User: The target is an esterase with this sequence: MFKISKYLLIVLLFSGINNLFAQITGSTQMKSWTVDGITRKALVYIPNLATTQDAPIIFLFHGHGGNMETMLQTHDFRTLWPEAILVVPQGLNTPGGLVDRQGRFSGWQQNQGDMQDRDIHFFDQILDSLKSNFHVDTNRVFVTGHSNGGSFAYLLWAMRGNKIAAVASSAGLSFQIKIPLSPKPVMQIMGTKDPLVKPAWQKMEINLLKKLNSCSDNAEMLNKNVFLYPSKTNTPVEVYIHDKGHIYPQESLQSVVDFFKSCN
The starting minibinder is: SIAELLKKDNVTAKEFLEAFKELKDDLKDVKSPSEVTDEQYDAFDDFMTLSAKNSDIVLNNPELFDVFMEVMDLAQILI

Co-folded model of the target and the binder:
Amino acid sequence: MFKISKYLLIVLLFSGINNLFAQITGSTQMKSWTVDGITRKALVYIPNLATTQDAPIIFLFHGHGGNMETMLQTHDFRTLWPEAILVVPQGLNTPGGLVDRQGRFSGWQQNQGDMQDRDIHFFDQILDSLKSNFHVDTNRVFVTGHSNGGSFAYLLWAMRGNKIAAVASSAGLSFQIKIPLSPKPVMQIMGTKDPLVKPAWQKMEINLLKKLNSCSDNAEMLNKNVFLYPSKTNTPVEVYIHDKGHIYPQESLQSVVDFFKSCN
Amino acid sequence: SIAELLKKDNVTAKEFLEAFKELKDDLKDVKSPSEVTDEQYDAFDDFMTLSAKNSDIVLNNPELFDVFMEVMDLAQILI
Repeated sequence: MFKISKYLLIVLLFSGINNLFAQITGSTQMKSWTVDGITRKALVYIPNLATTQDAPIIFLFHGHGGNMETMLQTHDFRTLWPEAILVVPQGLNTPGGLVDRQGRFSGWQQNQGDMQDRDIHFFDQILDSLKSNFHVDTNRVFVTGHSNGGSFAYLLWAMRGNKIAAVASSAGLSFQIKIPLSPKPVMQIMGTKDPLVKPAWQKMEINLLKKLNSCSDNAEMLNKNVFLYPSKTNTPVEVYIHDKGHIYPQESLQSVVDFFKSCN
Repeated sequence: SIAELLKKDNVTAKEFLEAFKELKDDLKDVKSPSEVTDEQYDAFDDFMTLSAKNSDIVLNNPELFDVFMEVMDLAQILI
């Protein structure tokens, strides 16, 4: 009979711990799709558990002039919700009304029919691909983004709301969208010093969302940054308020995850 | 004017409708984002600020709510 030394037992314990961490993590790859004849790209994180268990999905849309690599690094939901599939799509050159009227930089369509709905079709193809290849919880598809990407999250709510459980938008606006929204859980992330998407505009966005969702007038303060407006139809509005400008703060991401987890 | 109304603590429904008409007239000829002047952007921002300060009357009066939503259709070019 061999006696296992205390050092061999310690090595076996560390090996077992490392194997457990490998089981609860995943892999991130760049994936491509042909969308309306054009190659589109996204970074896709697949948790290991999504090969055997239904996983939620987070779609994360960068702002105007952004890219998928930077957005993944600055807004890394994998560290906060490693059980969720994370999709970070790459936008194409798109005119922006406030800052890039010539369309020299990346972005997302602003309304139904713009650019023949190329970006809506991209979302559809990504979602269909994930449903075909992995265990996806179709009741827990979440969308978030910043600025133009936050407004695109609202457009997805308008055009694909039956496929989306909740939306979190940083400095996005919905009130310019031609298609009416139906009630849905939503979080607005707002900077009180935003010089581009002015705080007054975002306050009216919040008030319109509260009306849409039949929310109470009074907020429950969940913490110093997060205000919850309960809804009698179980479609609350949450507001994350920060004292910075036109940014999606990294410190807000845990509140976004907590919000998404509270939906369903 | 919208700027004068911003100085008041409260505005009436009539005053809000007049602010809407002023903004609508300021924006009626804008056909693309490149045509928007800084003054038109500021007028839109002032109107949104007025609406936020008076959201109770805007959101709870159907006529004012319809008018506010009509301004949002015009604002598609600004945003």
How does it sit?

Advisor: Every structure and binding effect here is predicted; no binder has been made or tested. The binder lays helices 3 and 4 across a largely nonpolar patch. Its Y41, F44, M48, F68 and M72 cover target residues including F175, W201, M204 and L208. Binder D45 forms a salt bridge with target K198 and a hydrogen bond with W201, while binder loop residue P33 meets target R101.

User: Where does a variant with Y41->I and D45->E stand relative to the start?

Advisor: Behind it in predicted binding, so the start remains the incumbent, the best design so far. The variant has no reliable placement. In helix 3, isoleucine may cover target L98 and W201 less fully than tyrosine, and the longer glutamate may misalign with K198.

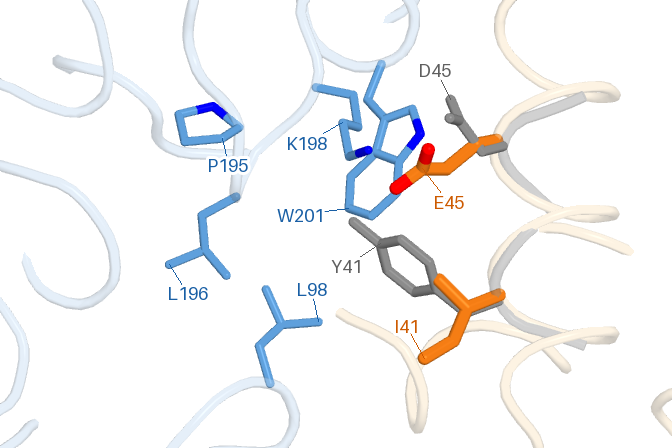
Y41->I and D45->E, overlaid on the earlier pose near target L98, K198 and W201, with old side chains gray, new ones orange and target residues blue. Here and below, any dashes link polar atoms that lie close in one sampled model; the text goes by what most predictions agree on, which may be fewer bonds.

User: What happens to binding with Y41->Q, D45->H, A52->R and I79->L?

Advisor: It probably deteriorates sharply, and the pose is uncertain. The swaps remove the ring beside target W201 and the acid facing K198, put a charge by M204, and reshape the terminal residue against L173 and F175. Any could contribute.

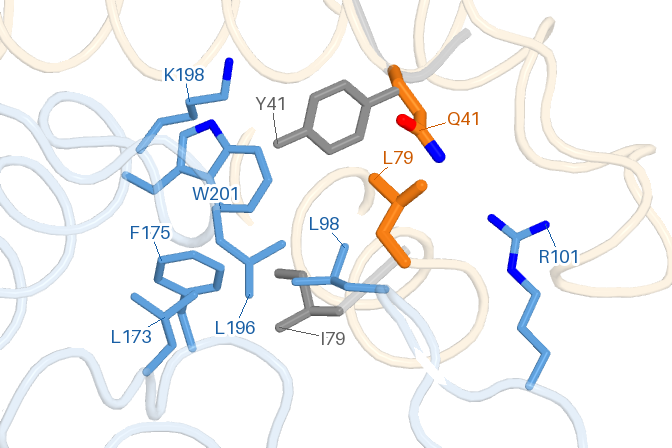
I79->L and Y41->Q, overlaid on the earlier pose near target L98, L173, F175 and W201.

User: Does the variant with F68->Y and L78->M bind more tightly than the incumbent?

Advisor: No, less tightly, by prediction. In helix 4, binder F68 rests on target M204 and L208, whereas tyrosine keeps only M204. Its hydroxyl may suit this greasy spot poorly, though the swaps aren't separated. Position 78 just grazes target L98 either way.

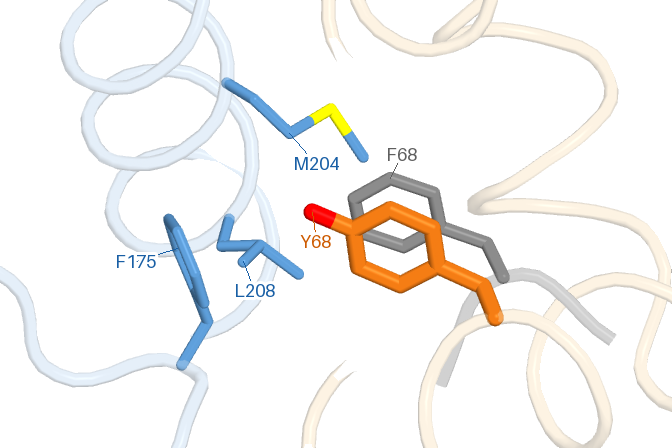
F68->Y beside target F175, M204 and L208.

User: After P33->M, L59->M, F65->L and L78->G, does the binder attach better?

Advisor: No, it is expected to attach far less well, with no trustworthy pose. Binder L59 and F65 normally cover target N207, L208 and K211. Reshaping them may loosen that edge, while losing proline and adding glycine may make the binder floppier.

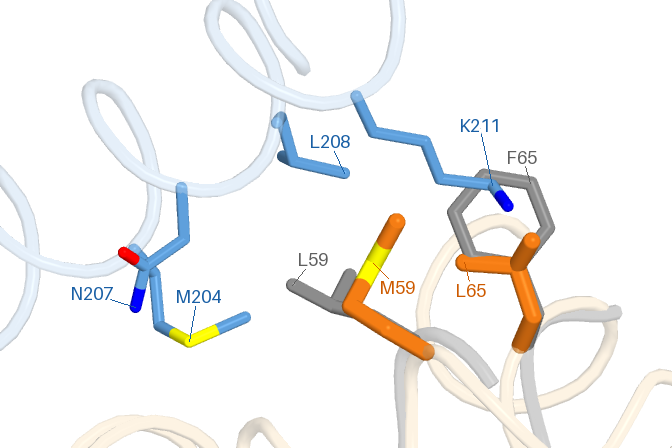
L59->M and F65->L, overlaid on the earlier pose near target N207, L208 and K211.

User: Does M48->Q bring about stronger binding?

Advisor: No, predicted binding weakens greatly, and the placement becomes doubtful. Binder M48, in helix 3, nestles among target F175, W201 and M204. Glutamine is similar in size, so the likely cost is burying a polar amide among nonpolar groups.

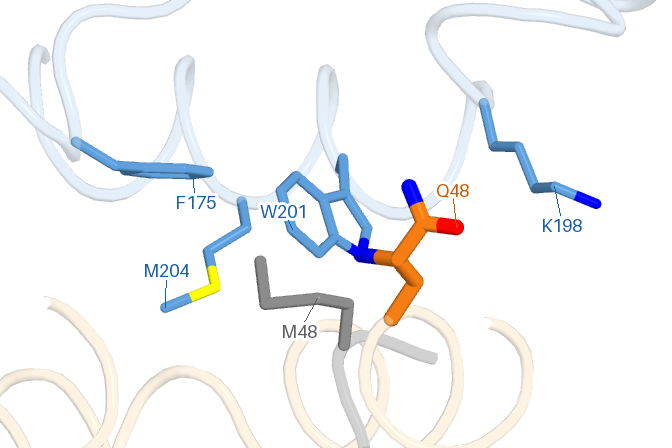
M48->Q amid target F175, W201 and M204.

User: Where does a variant with L59->W, F68->V, M69->L and M72->K stand?

Advisor: Far behind the incumbent in the predictions, without a dependable pose. Tryptophan may crowd target N207 and K211, valine may leave a gap over M204 and L208, and lysine brings charge to F175. Binder M69 had only marginal contacts to lose.

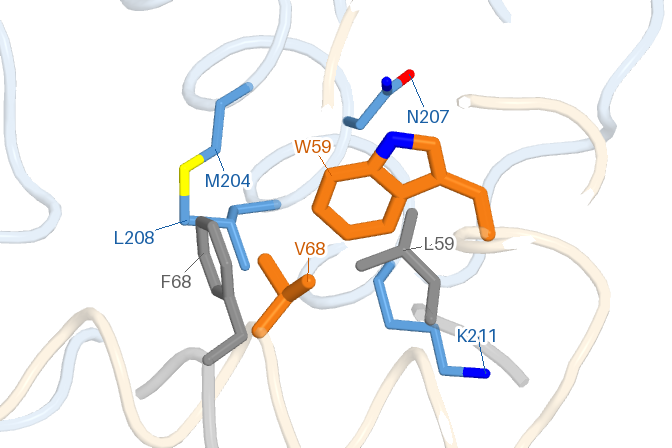
L59->W and F68->V near target M204, N207, L208 and K211.

User: What happens to binding with M48->F and M69->Y?

Advisor: It probably deteriorates. Binder F48 keeps methionine's partners, target F175, W201 and M204. Binder Y69 settles against F175, and N60 gains a hydrogen bond to target K211. These contacts don't explain the decline; perhaps a rigid ring fits position 48 less comfortably.

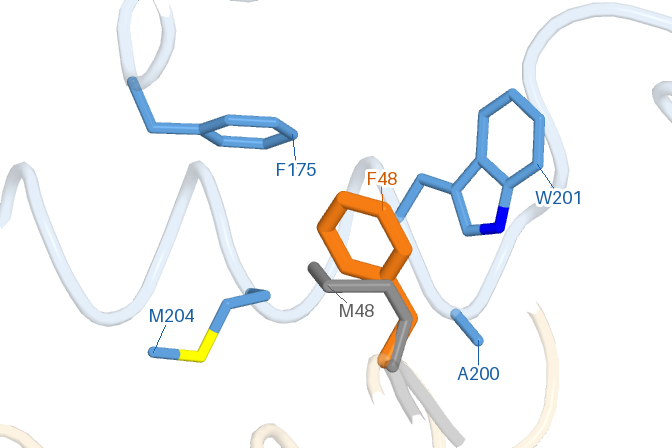
M48->F among target F175, W201 and M204.

User: Does the Q76->R variant bind more tightly?

Advisor: Yes, more tightly in the model, so it becomes the incumbent. This helix 4 position lies against target Q176 and K178 both before and after. Arginine even brings its positive charge close to K178, so the contacts leave the gain unexplained.

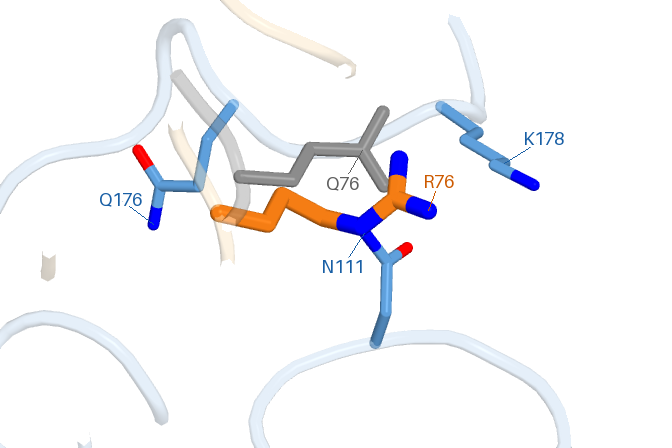
Q76->R beside target N111, Q176 and K178.

User: After S34->M, V36->A, M69->K and D73->Y, does the binder attach better?

Advisor: Yes, it is predicted to attach better, and all four swaps join R76 in the incumbent. Loop residue M34 adds target Q102 to serine's contact with R101, while position 36 has no steady partner either way. In helix 4, K69 hydrogen-bonds to the backbone of target I177, and Y73 lies against N111 and K178, where aspartate only brushed K178.

Binder D38 gains a salt bridge with target R101, although Y41, F44 and D45 lose contacts with W201. Broader coverage of the target's loops may be what helps, but no single swap can take the credit.

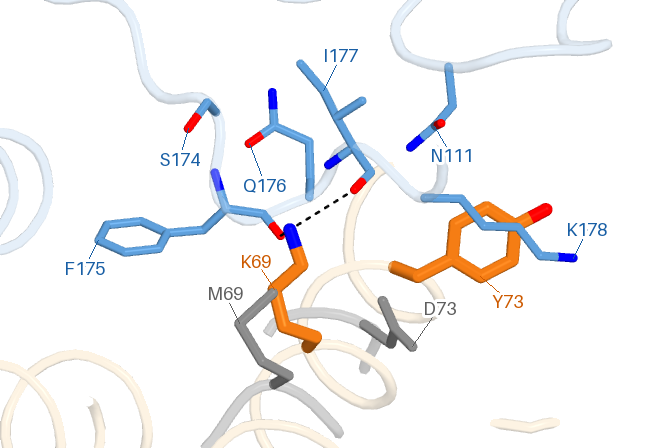
D73->Y and M69->K near target N111, F175, I177 and K178.

User: Do D38->A, L59->K, R76->I and I77->L bring about stronger binding?

Advisor: No, computed binding weakens drastically, and no clear pose emerges. In the incumbent, binder D38 and R76 form salt bridges with target R101 and D114, which alanine and isoleucine cannot make. Lysine also replaces a leucine lying on target M204, N207 and L208. Binder I77's hydrogen bond to target G97 uses only backbone atoms, making that swap a less obvious suspect.

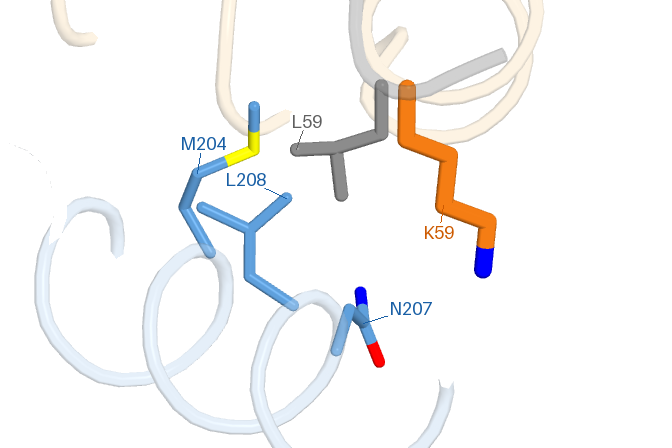
L59->K near target M204, N207 and L208.

User: Where does the P33->W variant stand?

Advisor: Behind the incumbent in predicted binding. Proline touches target P95 and R101; tryptophan adds G96, G97 and hydrogen bonds to R101. However, binder M34 and D38 lose their hold on R101, and Y41 leaves G97. The bulky ring seems to gain contacts at its neighbors' expense.

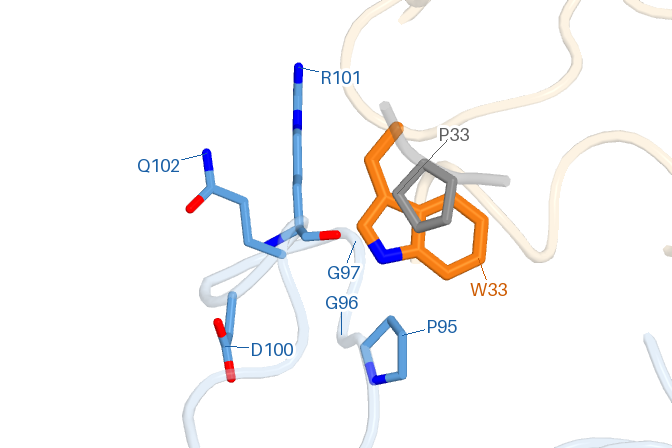
P33->W beside target P95, G96, G97 and R101.

User: What happens to binding with I77->L and L78->M?

Advisor: It probably stays level, so the incumbent is kept. Binder position 77 retains its backbone hydrogen bond to target G97. Position 78 loses one to L98 and only skims G97 and L98. The end of helix 4 apparently tolerates these similar nonpolar side chains.

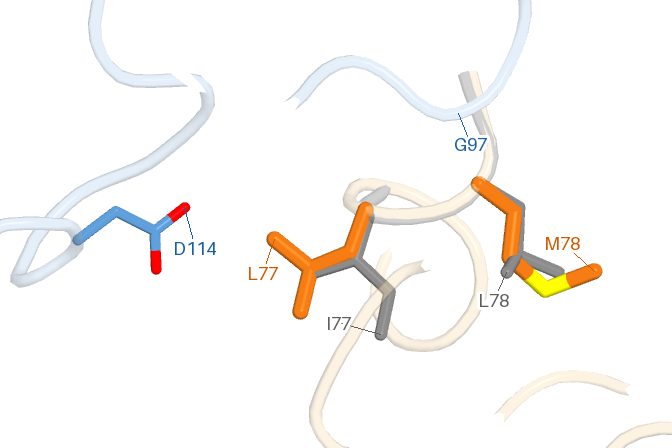
I77->L and L78->M near target G97 and D114.

User: Does the Y73->W variant bind more tightly?

Advisor: No, about as tightly, by prediction, and Y73 stays. Either ring lies against target N111 and K178. Elsewhere, binder F44 and D45 regain target W201, while losses include the salt bridge from binder D38 to R101. The shifts may roughly cancel.

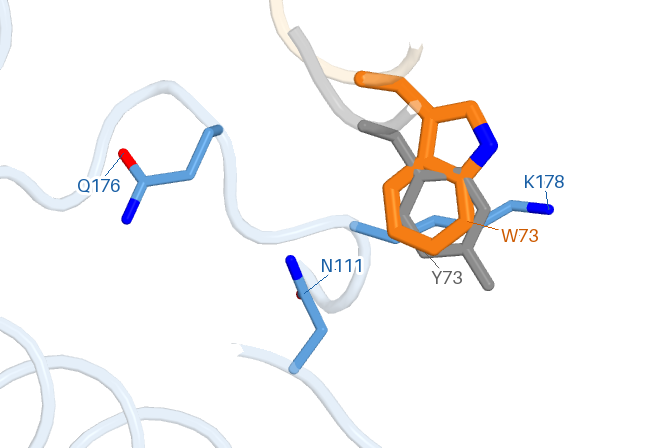
Y73->W beside target N111, Q176 and K178.

User: After A52->Y and I77->P, does the binder attach better?

Advisor: Yes, it is expected to attach better, and both swaps are kept. In helix 3, A52 touches target A200, whereas tyrosine stretches along K203 and M204, plausibly covering their nonpolar portions. Proline gives up position 77's backbone hydrogen bond to target G97.

Contacts also shift: binder A36 gains a backbone hydrogen bond to target R101, and Y41 moves from G97 and R101 to L98. Neither swap appears alone, so their shares are unknown.

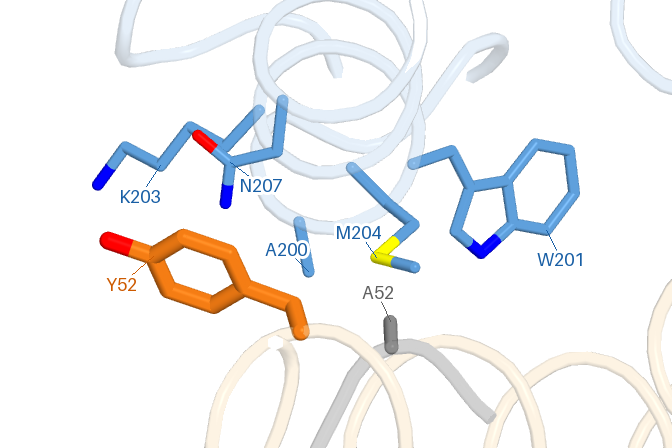
A52->Y near target A200, K203 and M204.

User: Which design comes out best overall?

Advisor: This last incumbent, with a confidently modelled interface and far better predicted binding than the start. It carries S34->M, V36->A, A52->Y, M69->K, D73->Y, Q76->R and I77->P.

Its sequence is: SIAELLKKDNVTAKEFLEAFKELKDDLKDVKSPMEATDEQYDAFDDFMTLSYKNSDIVLNNPELFDVFKEVMYLARPLI

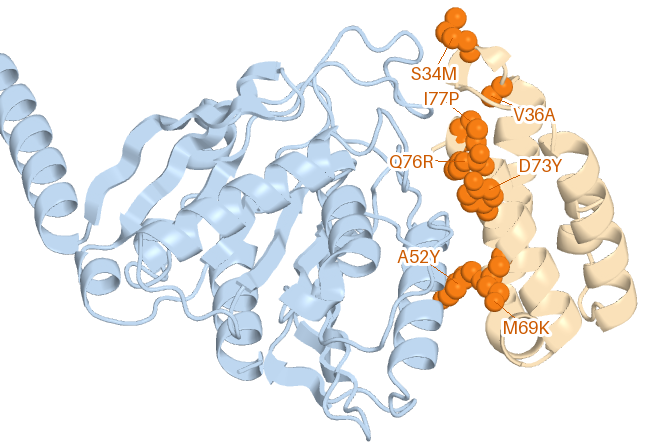
The final complex, with the target pale blue, the binder pale orange and side chains that differ from the start as orange spheres.

User: What does this target want from a binder?

Advisor: The predictions favor a nonpolar center over target F175, W201, M204 and L208: binder M48, surrounded by aromatic Y41, F44, F65 and F68, plus L59, M72 and I79. Binder D45 supplies an acid for target K198. At the rim, they favor arginine at binder position 76 and a compact proline at 33. Tyrosine at 52, tyrosine or tryptophan at 73, methionine at 34 and lysine at 69 also look suitable, though their support comes from grouped swaps.

The clearest things to avoid are a polar amide at 48 and a bulky ring at 33. Combined swaps also argue, less directly, against charge at 59 or 72 and against changing 41, 45 or 68. Extra contacts alone are no guarantee of better predicted binding, especially when they displace existing ones.